# Shaping a minibinder against a Tuber borchii protein

The surface covered by the binder spans a target helix bearing two tyrosines, a neighboring strand, and a proline-rich loop. It belongs to the Type I restriction enzyme R protein N-terminal domain-containing protein of Tuber borchii, and the sequence used may be a single domain.

Target: MPLLETIYEEFEFANDMQEIQASQLYQPYYVLLSHLFPPEEGYIVVPHYNPPIPSRSVEFKNIYTVKHNEADVLFFLQVKSSEDLSNISSRQEADLQMQEKFRHITAAVRIGMLYGVCAMGTKICIYRLHVKTRLLSRSLELVTNTAPVVDCWNIDILTPEGQGKLCKIAQHTKEMSTQIRQSCLISD

Starting binder, 68 residues: MEISKEFKEFLDYIKFLESLIKNGVPKKQFKIIAKEFEKQLNDFKDYPGYDYVKEELKKLKKIFKKKQ

Computed backbone of the complex, before any changes:
Amino acid sequence: MPLLETIYEEFEFANDMQEIQASQLYQPYYVLLSHLFPPEEGYIVVPHYNPPIPSRSVEFKNIYTVKHNEADVLFFLQVKSSEDLSNISSRQEADLQMQEKFRHITAAVRIGMLYGVCAMGTKICIYRLHVKTRLLSRSLELVTNTAPVVDCWNIDILTPEGQGKLCKIAQHTKEMSTQIRQSCLISD
Amino acid sequence: MEISKEFKEFLDYIKFLESLIKNGVPKKQFKIIAKEFEKQLNDFKDYPGYDYVKEELKKLKKIFKKKQ
Repeated sequence: MPLLETIYEEFEFANDMQEIQASQLYQPYYVLLSHLFPPEEGYIVVPHYNPPIPSRSVEFKNIYTVKHNEADVLFFLQVKSSEDLSNISSRQEADLQMQEKFRHITAAVRIGMLYGVCAMGTKICIYRLHVKTRLLSRSLELVTNTAPVVDCWNIDILTPEGQGKLCKIAQHTKEMSTQIRQSCLISD
Repeated sequence: MEISKEFKEFLDYIKFLESLIKNGVPKKQFKIIAKEFEKQLNDFKDYPGYDYVKEELKKLKKIFKKKQ
């Protein structure tokens, strides 16, 4: 199903701009994630920001995590400027940051499959981690070719296809979360 | 008070929190988000402008409480 018109309105400015700063996307992506993971169902969208400090490692910028009742991490999304999309080295660096984030966050994850998204403007790359095997993939489709990782920002959230893919991974995430919670109640 | 890239980024985040209040973020959700931002901000106590950003966050919390 397509996203609500309110969500399209939040991203309307992006249709007419060549360059979109990450800070302009904070509210639109918060609204999008809150639609996909409603607070009425117990989900919490938590925006994170750690500015650089010379004496500290800065691992995360403009990242949202999705939790259920402040417990398990279920999903995360990183937002970057649309300018990064046109720069191969920026896409390579974003991919390395996503791999590092998956390594850091796995300990807080109880579901079997963790989705993470990296957005550059409205273009996204969807990652999927199989938690037990630690196998990380960058496509929901079976991809047997050798397409470079830098070409994986090929999904546009402003299209029905892109929105459909986001809805599907959000629904799968919520199903896994529900199953874990129900299993815990029975096992106790 | 010095204006730096890091300080501007904190101010952009304050503006984002302000927009959440304007758009009617649920009370439970706002409390969690504000707590997380305070946690992140406390990691930067030696940062020039920490006191200013902390005071801006206090102002937002007061505005939110008045709106209930």

All structures and outcomes here are computed by a structural model, so they are plausible but unmeasured predictions.

## Helix 2 along the target strand

Round 1 combines I32->H, I33->Y, E36->T and F44->L. Binder I32 touches target I44, V46 and E70, while I33 meets target P47. Binder E36 lies on target V46 and hydrogen-bonds to H48, and F44 covers target P51 and I53. Together, the replacements are expected to weaken the complex. The model cannot place this variant reliably, and no single replacement can be blamed.

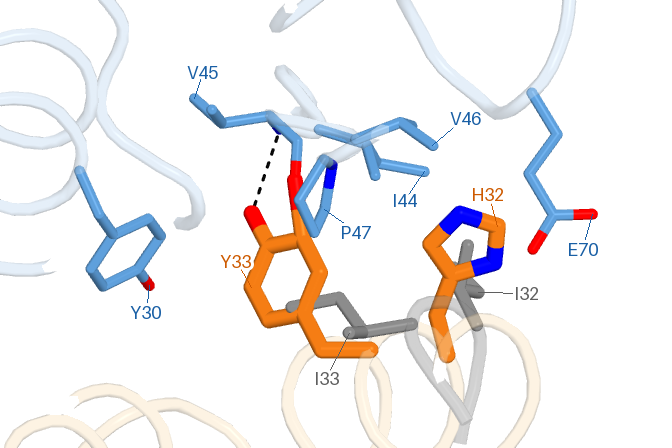
I33->Y and I32->H near target I44, V46, P47 and E70, with old side chains gray, new ones orange and target residues blue. Throughout, dashed lines are the polar contacts of just the one model drawn; the text follows the consensus of the predictions, so the two can differ.

Round 2 tries I33->V alone, at the contact with target P47. Predicted engagement wanes. The placement is again uncertain, but isoleucine may have just the right size for this spot.

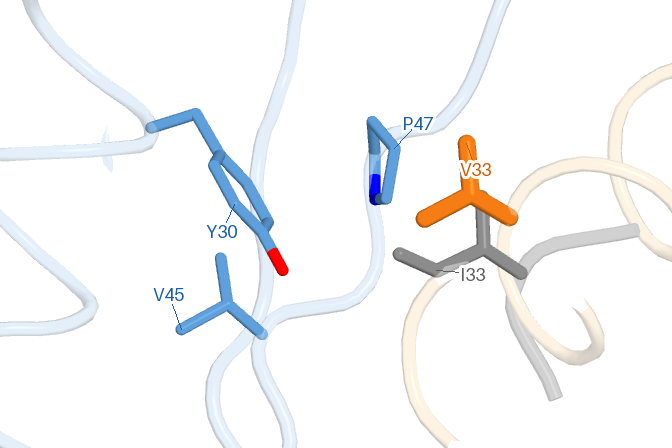
I33->V near target Y30, V45 and P47.

Round 3 makes Q40->D. The glutamine rests on target H48 and Y49 and hydrogen-bonds to the Y49 backbone. Relative to the starting design, the predicted association strengthens, and D40 is kept. Aspartate only grazes target H48, Y49 and N50. Elsewhere, binder E36 gains a salt bridge to target K67, binder Y13 reaches target H48, and a backbone hydrogen bond from binder E6 to target Y49 replaces the bond from binder E9. The shorter side chain may let its neighbors settle better.

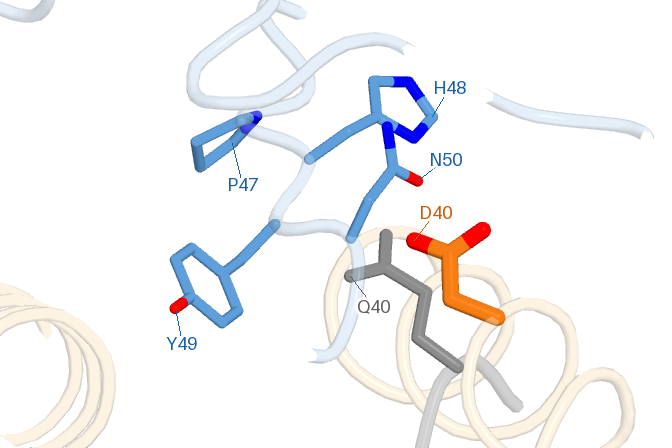
Q40->D beside target H48, Y49 and N50.

Round 4 brings F10->Y, V25->E, I32->V and D43->L. Binder F10 touches target Y49, V25 brushes target Y30, I32 meets target I44 and E70, and D43 has no lasting partner. The predicted effect is unfavorable. Binder Y10 stays on target Y49 and E25 hydrogen-bonds to target Y30, but V32 loses target E70 and L43 hardly reaches target I53. A new hydrogen bond does not guarantee a better design.

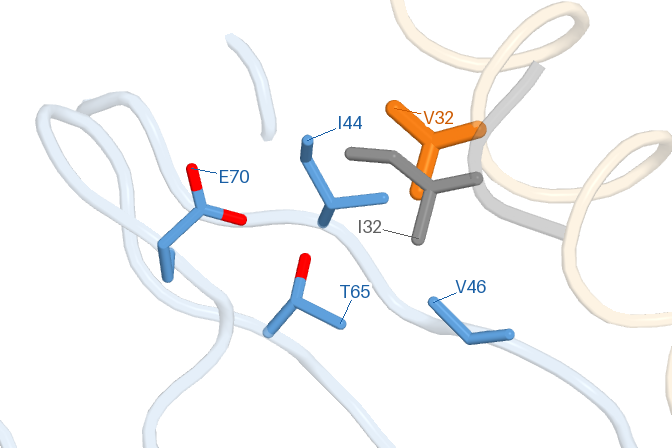
I32->V near target I44, V46 and E70.

Round 5 combines Q29->F, E36->I, D40->E and D43->N. Binder Q29 hydrogen-bonds to target Y30 and the V45 backbone, and E36 pairs with target K67. Binder D40 skims target H48, while D43 is free. The modelled interaction loses much strength against the best design so far. Binder F29 now meets target P39 and I44, I36 stays on target V46 and H48, E40 bonds to H48, and N43 touches target P51. Losing the polar links at binder positions 29 and 36 may outweigh these additions.

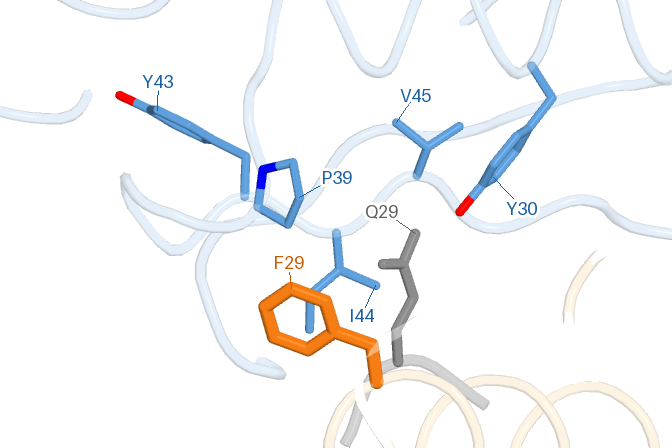
Q29->F among target Y30, P39, I44 and V45.

## Helix 1 and the middle of the interface

Round 6 tests Y13->L. The tyrosine lies against target Y26, H48 and Y49 and hydrogen-bonds to the P47 backbone. This replacement is expected to weaken the complex. Leucine makes only glancing contact with those residues, and binder K5 ends up near the like-charged target K61. In this setting, leucine seems to leave the tyrosine's space underfilled.

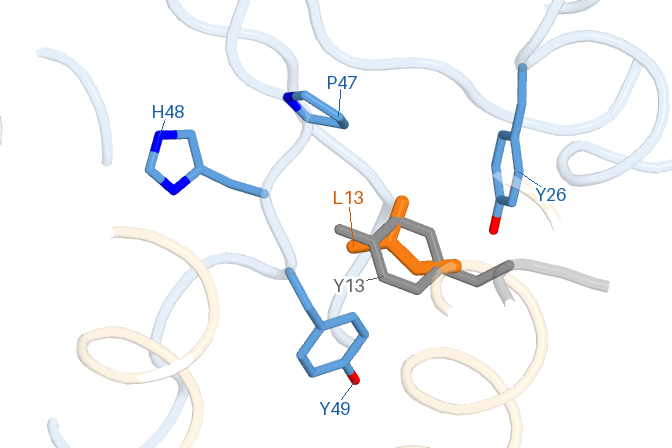
Y13->L facing target Y26, P47, H48 and Y49.

Round 7 joins Y13->L with I14->L, K28->R and A34->I. Binder Y13 has the contacts just described, K28 brushes target I44, and I14 and A34 have no steady target partner. Predicted engagement intensifies greatly, and all four are carried forward. Binder L13 now sits against target Y26, P47 and H48, while R28 rests on target I44 and hydrogen-bonds to the G42 backbone. Binder K5 gains a salt bridge to target E59, and binder I33 reaches target V46. Binder L14 and I34 stay off the target but might adjust how the helices pack. Since Y13->L alone fares worse, its companions matter, though their shares are unknown.

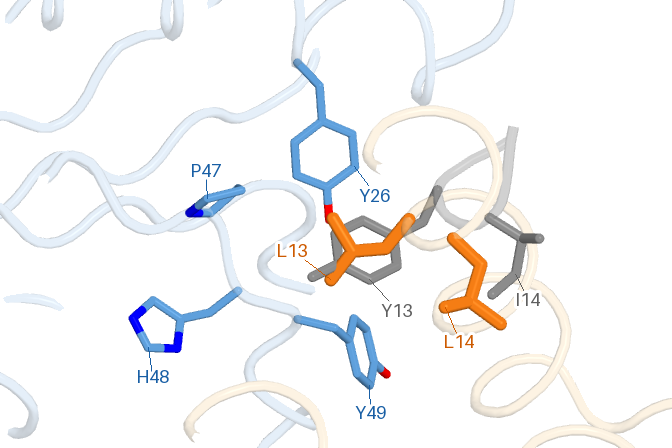
Y13->L and I14->L, with target Y26, P47, H48 and Y49.

Round 8 makes F16->L, where the binder's ring touches target Y26, Q27, Y30 and P47. Relative to the best design so far, the predicted association weakens sharply. Leucine reaches target Y64 but loses Y30, and binder L13 and I33 lose target P47 and V46, respectively. The broad ring probably spans the target's helix and strand in a way leucine cannot.

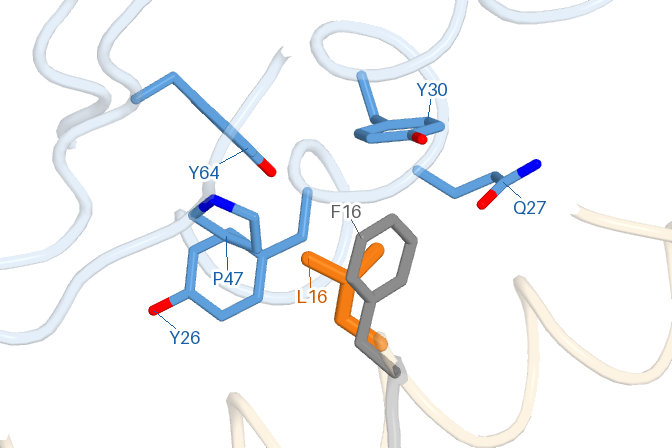
F16->L among target Y26, Q27, Y30, P47 and Y64.

## Around target Y30

Round 9 tries Q29->H. The glutamine hydrogen-bonds to target Y30 and touches I44. The predicted effect is strongly unfavorable. Like phenylalanine before it, histidine lies on target P39 and I44 without the Y30 bond. A slim, flexible polar chain seems to suit this site better than a ring.

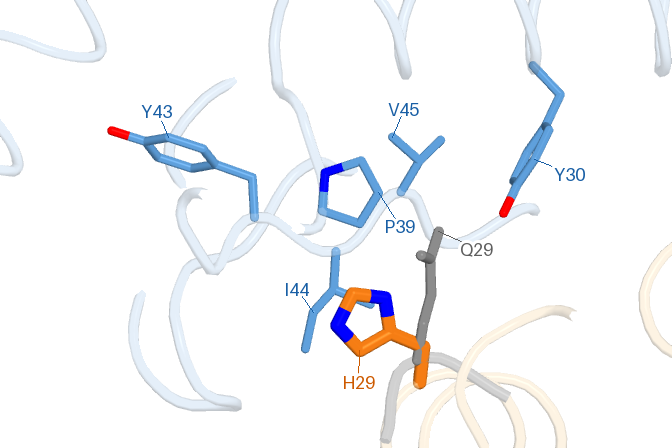
Q29->H near target Y30, P39 and I44.

Round 10 makes L20->R, replacing a leucine that rests on target Y30. The modelled interaction loses much of its strength. No dependable pose emerges, so we can only suspect that a long, charged chain is a poor substitute for nonpolar cover on that ring.

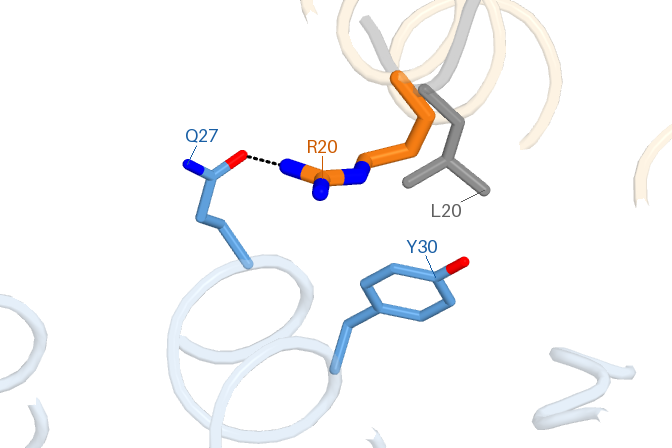
L20->R beside target Q27 and Y30.

Round 11 tests V25->A in the binder's loop, where valine just brushes target Y30. This is expected to weaken the complex greatly. Alanine keeps no steady target contact, and so small a loss hardly explains the result. Valine may help support the loop between the helices.

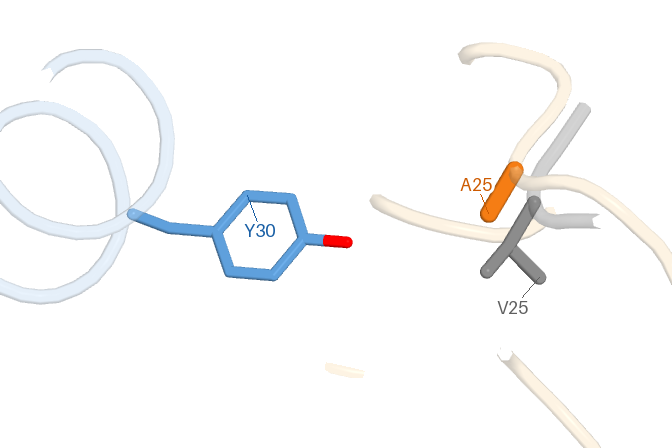
V25->A near target Y30.

## The target loop and its surroundings

Round 12 makes F44->D, removing a binder ring from target P51. Predicted engagement wanes steeply. Aspartate touches target I53 instead, binder E6 and E9 stop packing against target Y49, and binder K5 loses its salt bridge. A small charged group is probably poor cover for this nonpolar stretch.

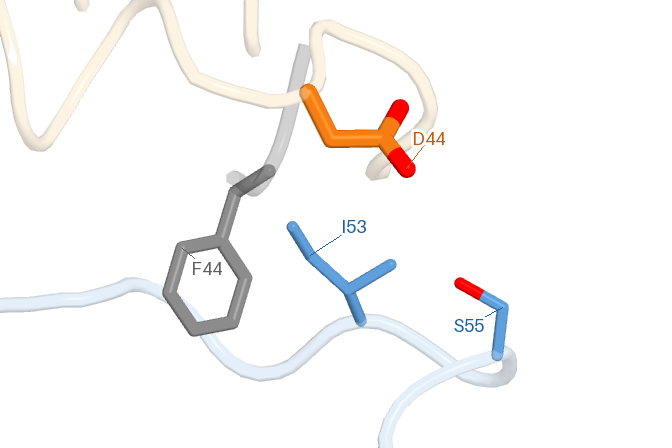
F44->D near target I53 and S55, with the old binder laid onto the new pose.

Round 13 tries K5->H, where the lysine forms a salt bridge with target E59. Relative to the best design so far, the predicted association is far weaker. Histidine hydrogen-bonds to target K61 instead. Being shorter and mostly neutral, it may fit this charged area less well, although the lost bridge need not be the whole explanation.

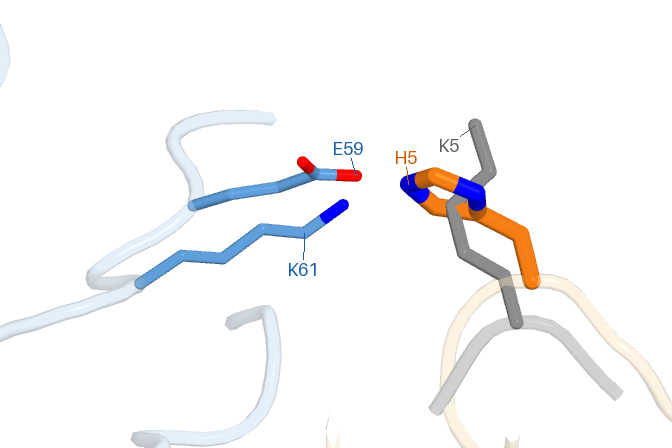
K5->H with target E59 and K61.

Round 14 combines I32->V, D40->T, F44->Y and E56->R. Binder I32 touches target I44 and E70, D40 hydrogen-bonds to target H48, F44 covers target P51, and E56 has no steady partner. The predicted effect is strongly unfavorable. Binder V32 keeps both contacts, T40 bonds to the target Y49 backbone, Y44 only skims the target loop, and R56 remains free. Looser loop coverage may contribute, but no replacement is isolated.

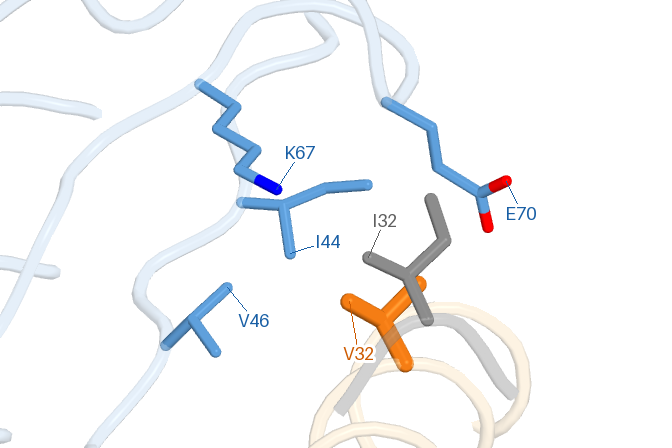
I32->V near target I44, V46, K67 and E70.

## Helix 1 beside target Y49

Round 15 makes L13->I, where leucine meets target Y26, P47 and H48. The modelled interaction loses a great deal of strength. Isoleucine trades these partners for target Y49, and binder I33 loses target V46. The two side chains are isomers, so branching next to the backbone is the likely difficulty.

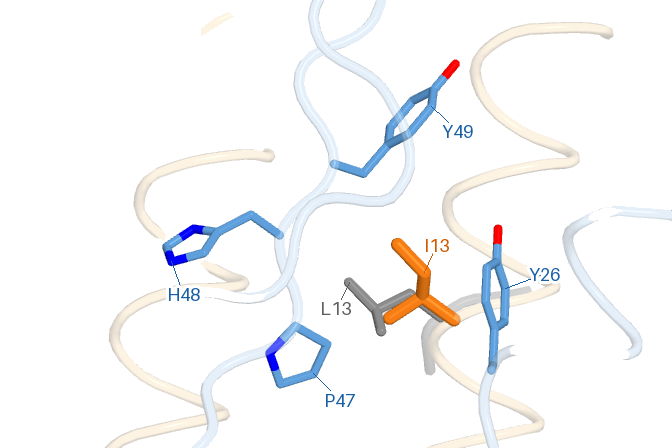
L13->I among target Y26, P47, H48 and Y49.

Round 16 tests E9->G, removing a side chain that leans on target Y49. This is expected to strengthen the complex, and it is kept. Glycine scarcely touches target Y26 and Y49, but binder E6 regains its backbone hydrogen bond to Y49, and binder F44 extends onto target I53 and R56. The gain comes despite losing binder K5's salt bridge. Clearing space probably lets the helix sit closer.

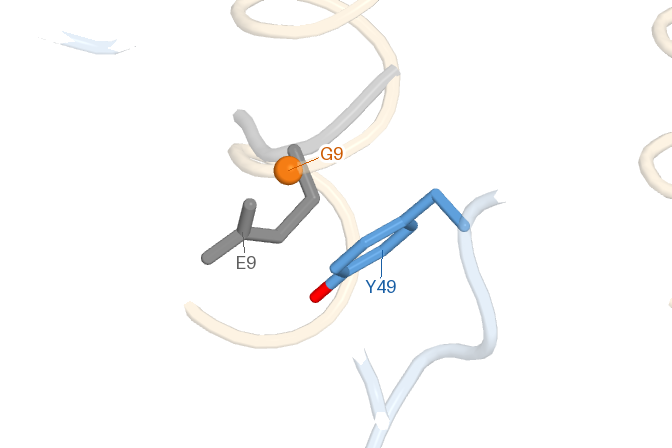
E9->G beside target Y49.

## What this surface asks of a binder

The best design overall carries E9->G, Y13->L, I14->L, K28->R, A34->I and Q40->D. It is predicted to bind far better than the starting design, with a confidently modelled interface.

Final binder: MEISKEFKGFLDLLKFLESLIKNGVPKRQFKIIIKEFEKDLNDFKDYPGYDYVKEELKKLKKIFKKKQ

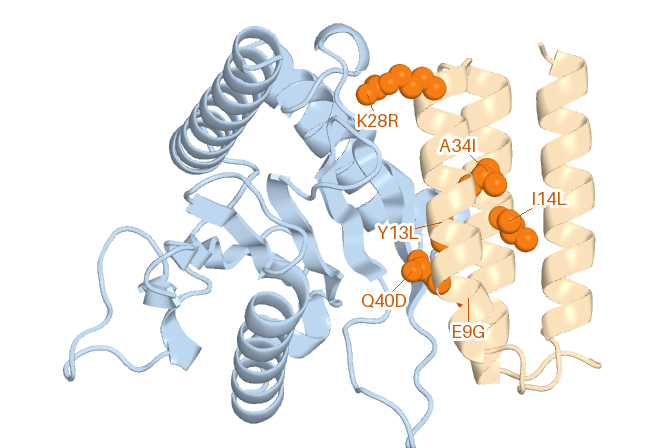
The final complex, with the target pale blue, the binder pale orange and side chains that differ from the start as orange spheres.

The predictions favor a nonpolar center: binder F16 and L20 on target Y30, I33 on target V46 and P47, and L13 on target Y26, P47 and H48, provided L13 comes with its companion replacements. Binder F44 covers the target loop, and V25 is worth keeping despite its slight contact.

Around that center, they favor compact residues near target H48 and Y49, namely binder G9 and D40, and flexible polar ones at binder K5 and Q29. In the final model, binder R28 hydrogen-bonds to the target G42 and H68 backbones, while binder K35 and D46 form salt bridges with target E70 and R56, though none of these is tested alone.

On the binder, the predictions argue against shrinking positions 16, 25 or 33, putting arginine at 20 or aspartate at 44, and using a ring at 5 or 29 or isoleucine at 13.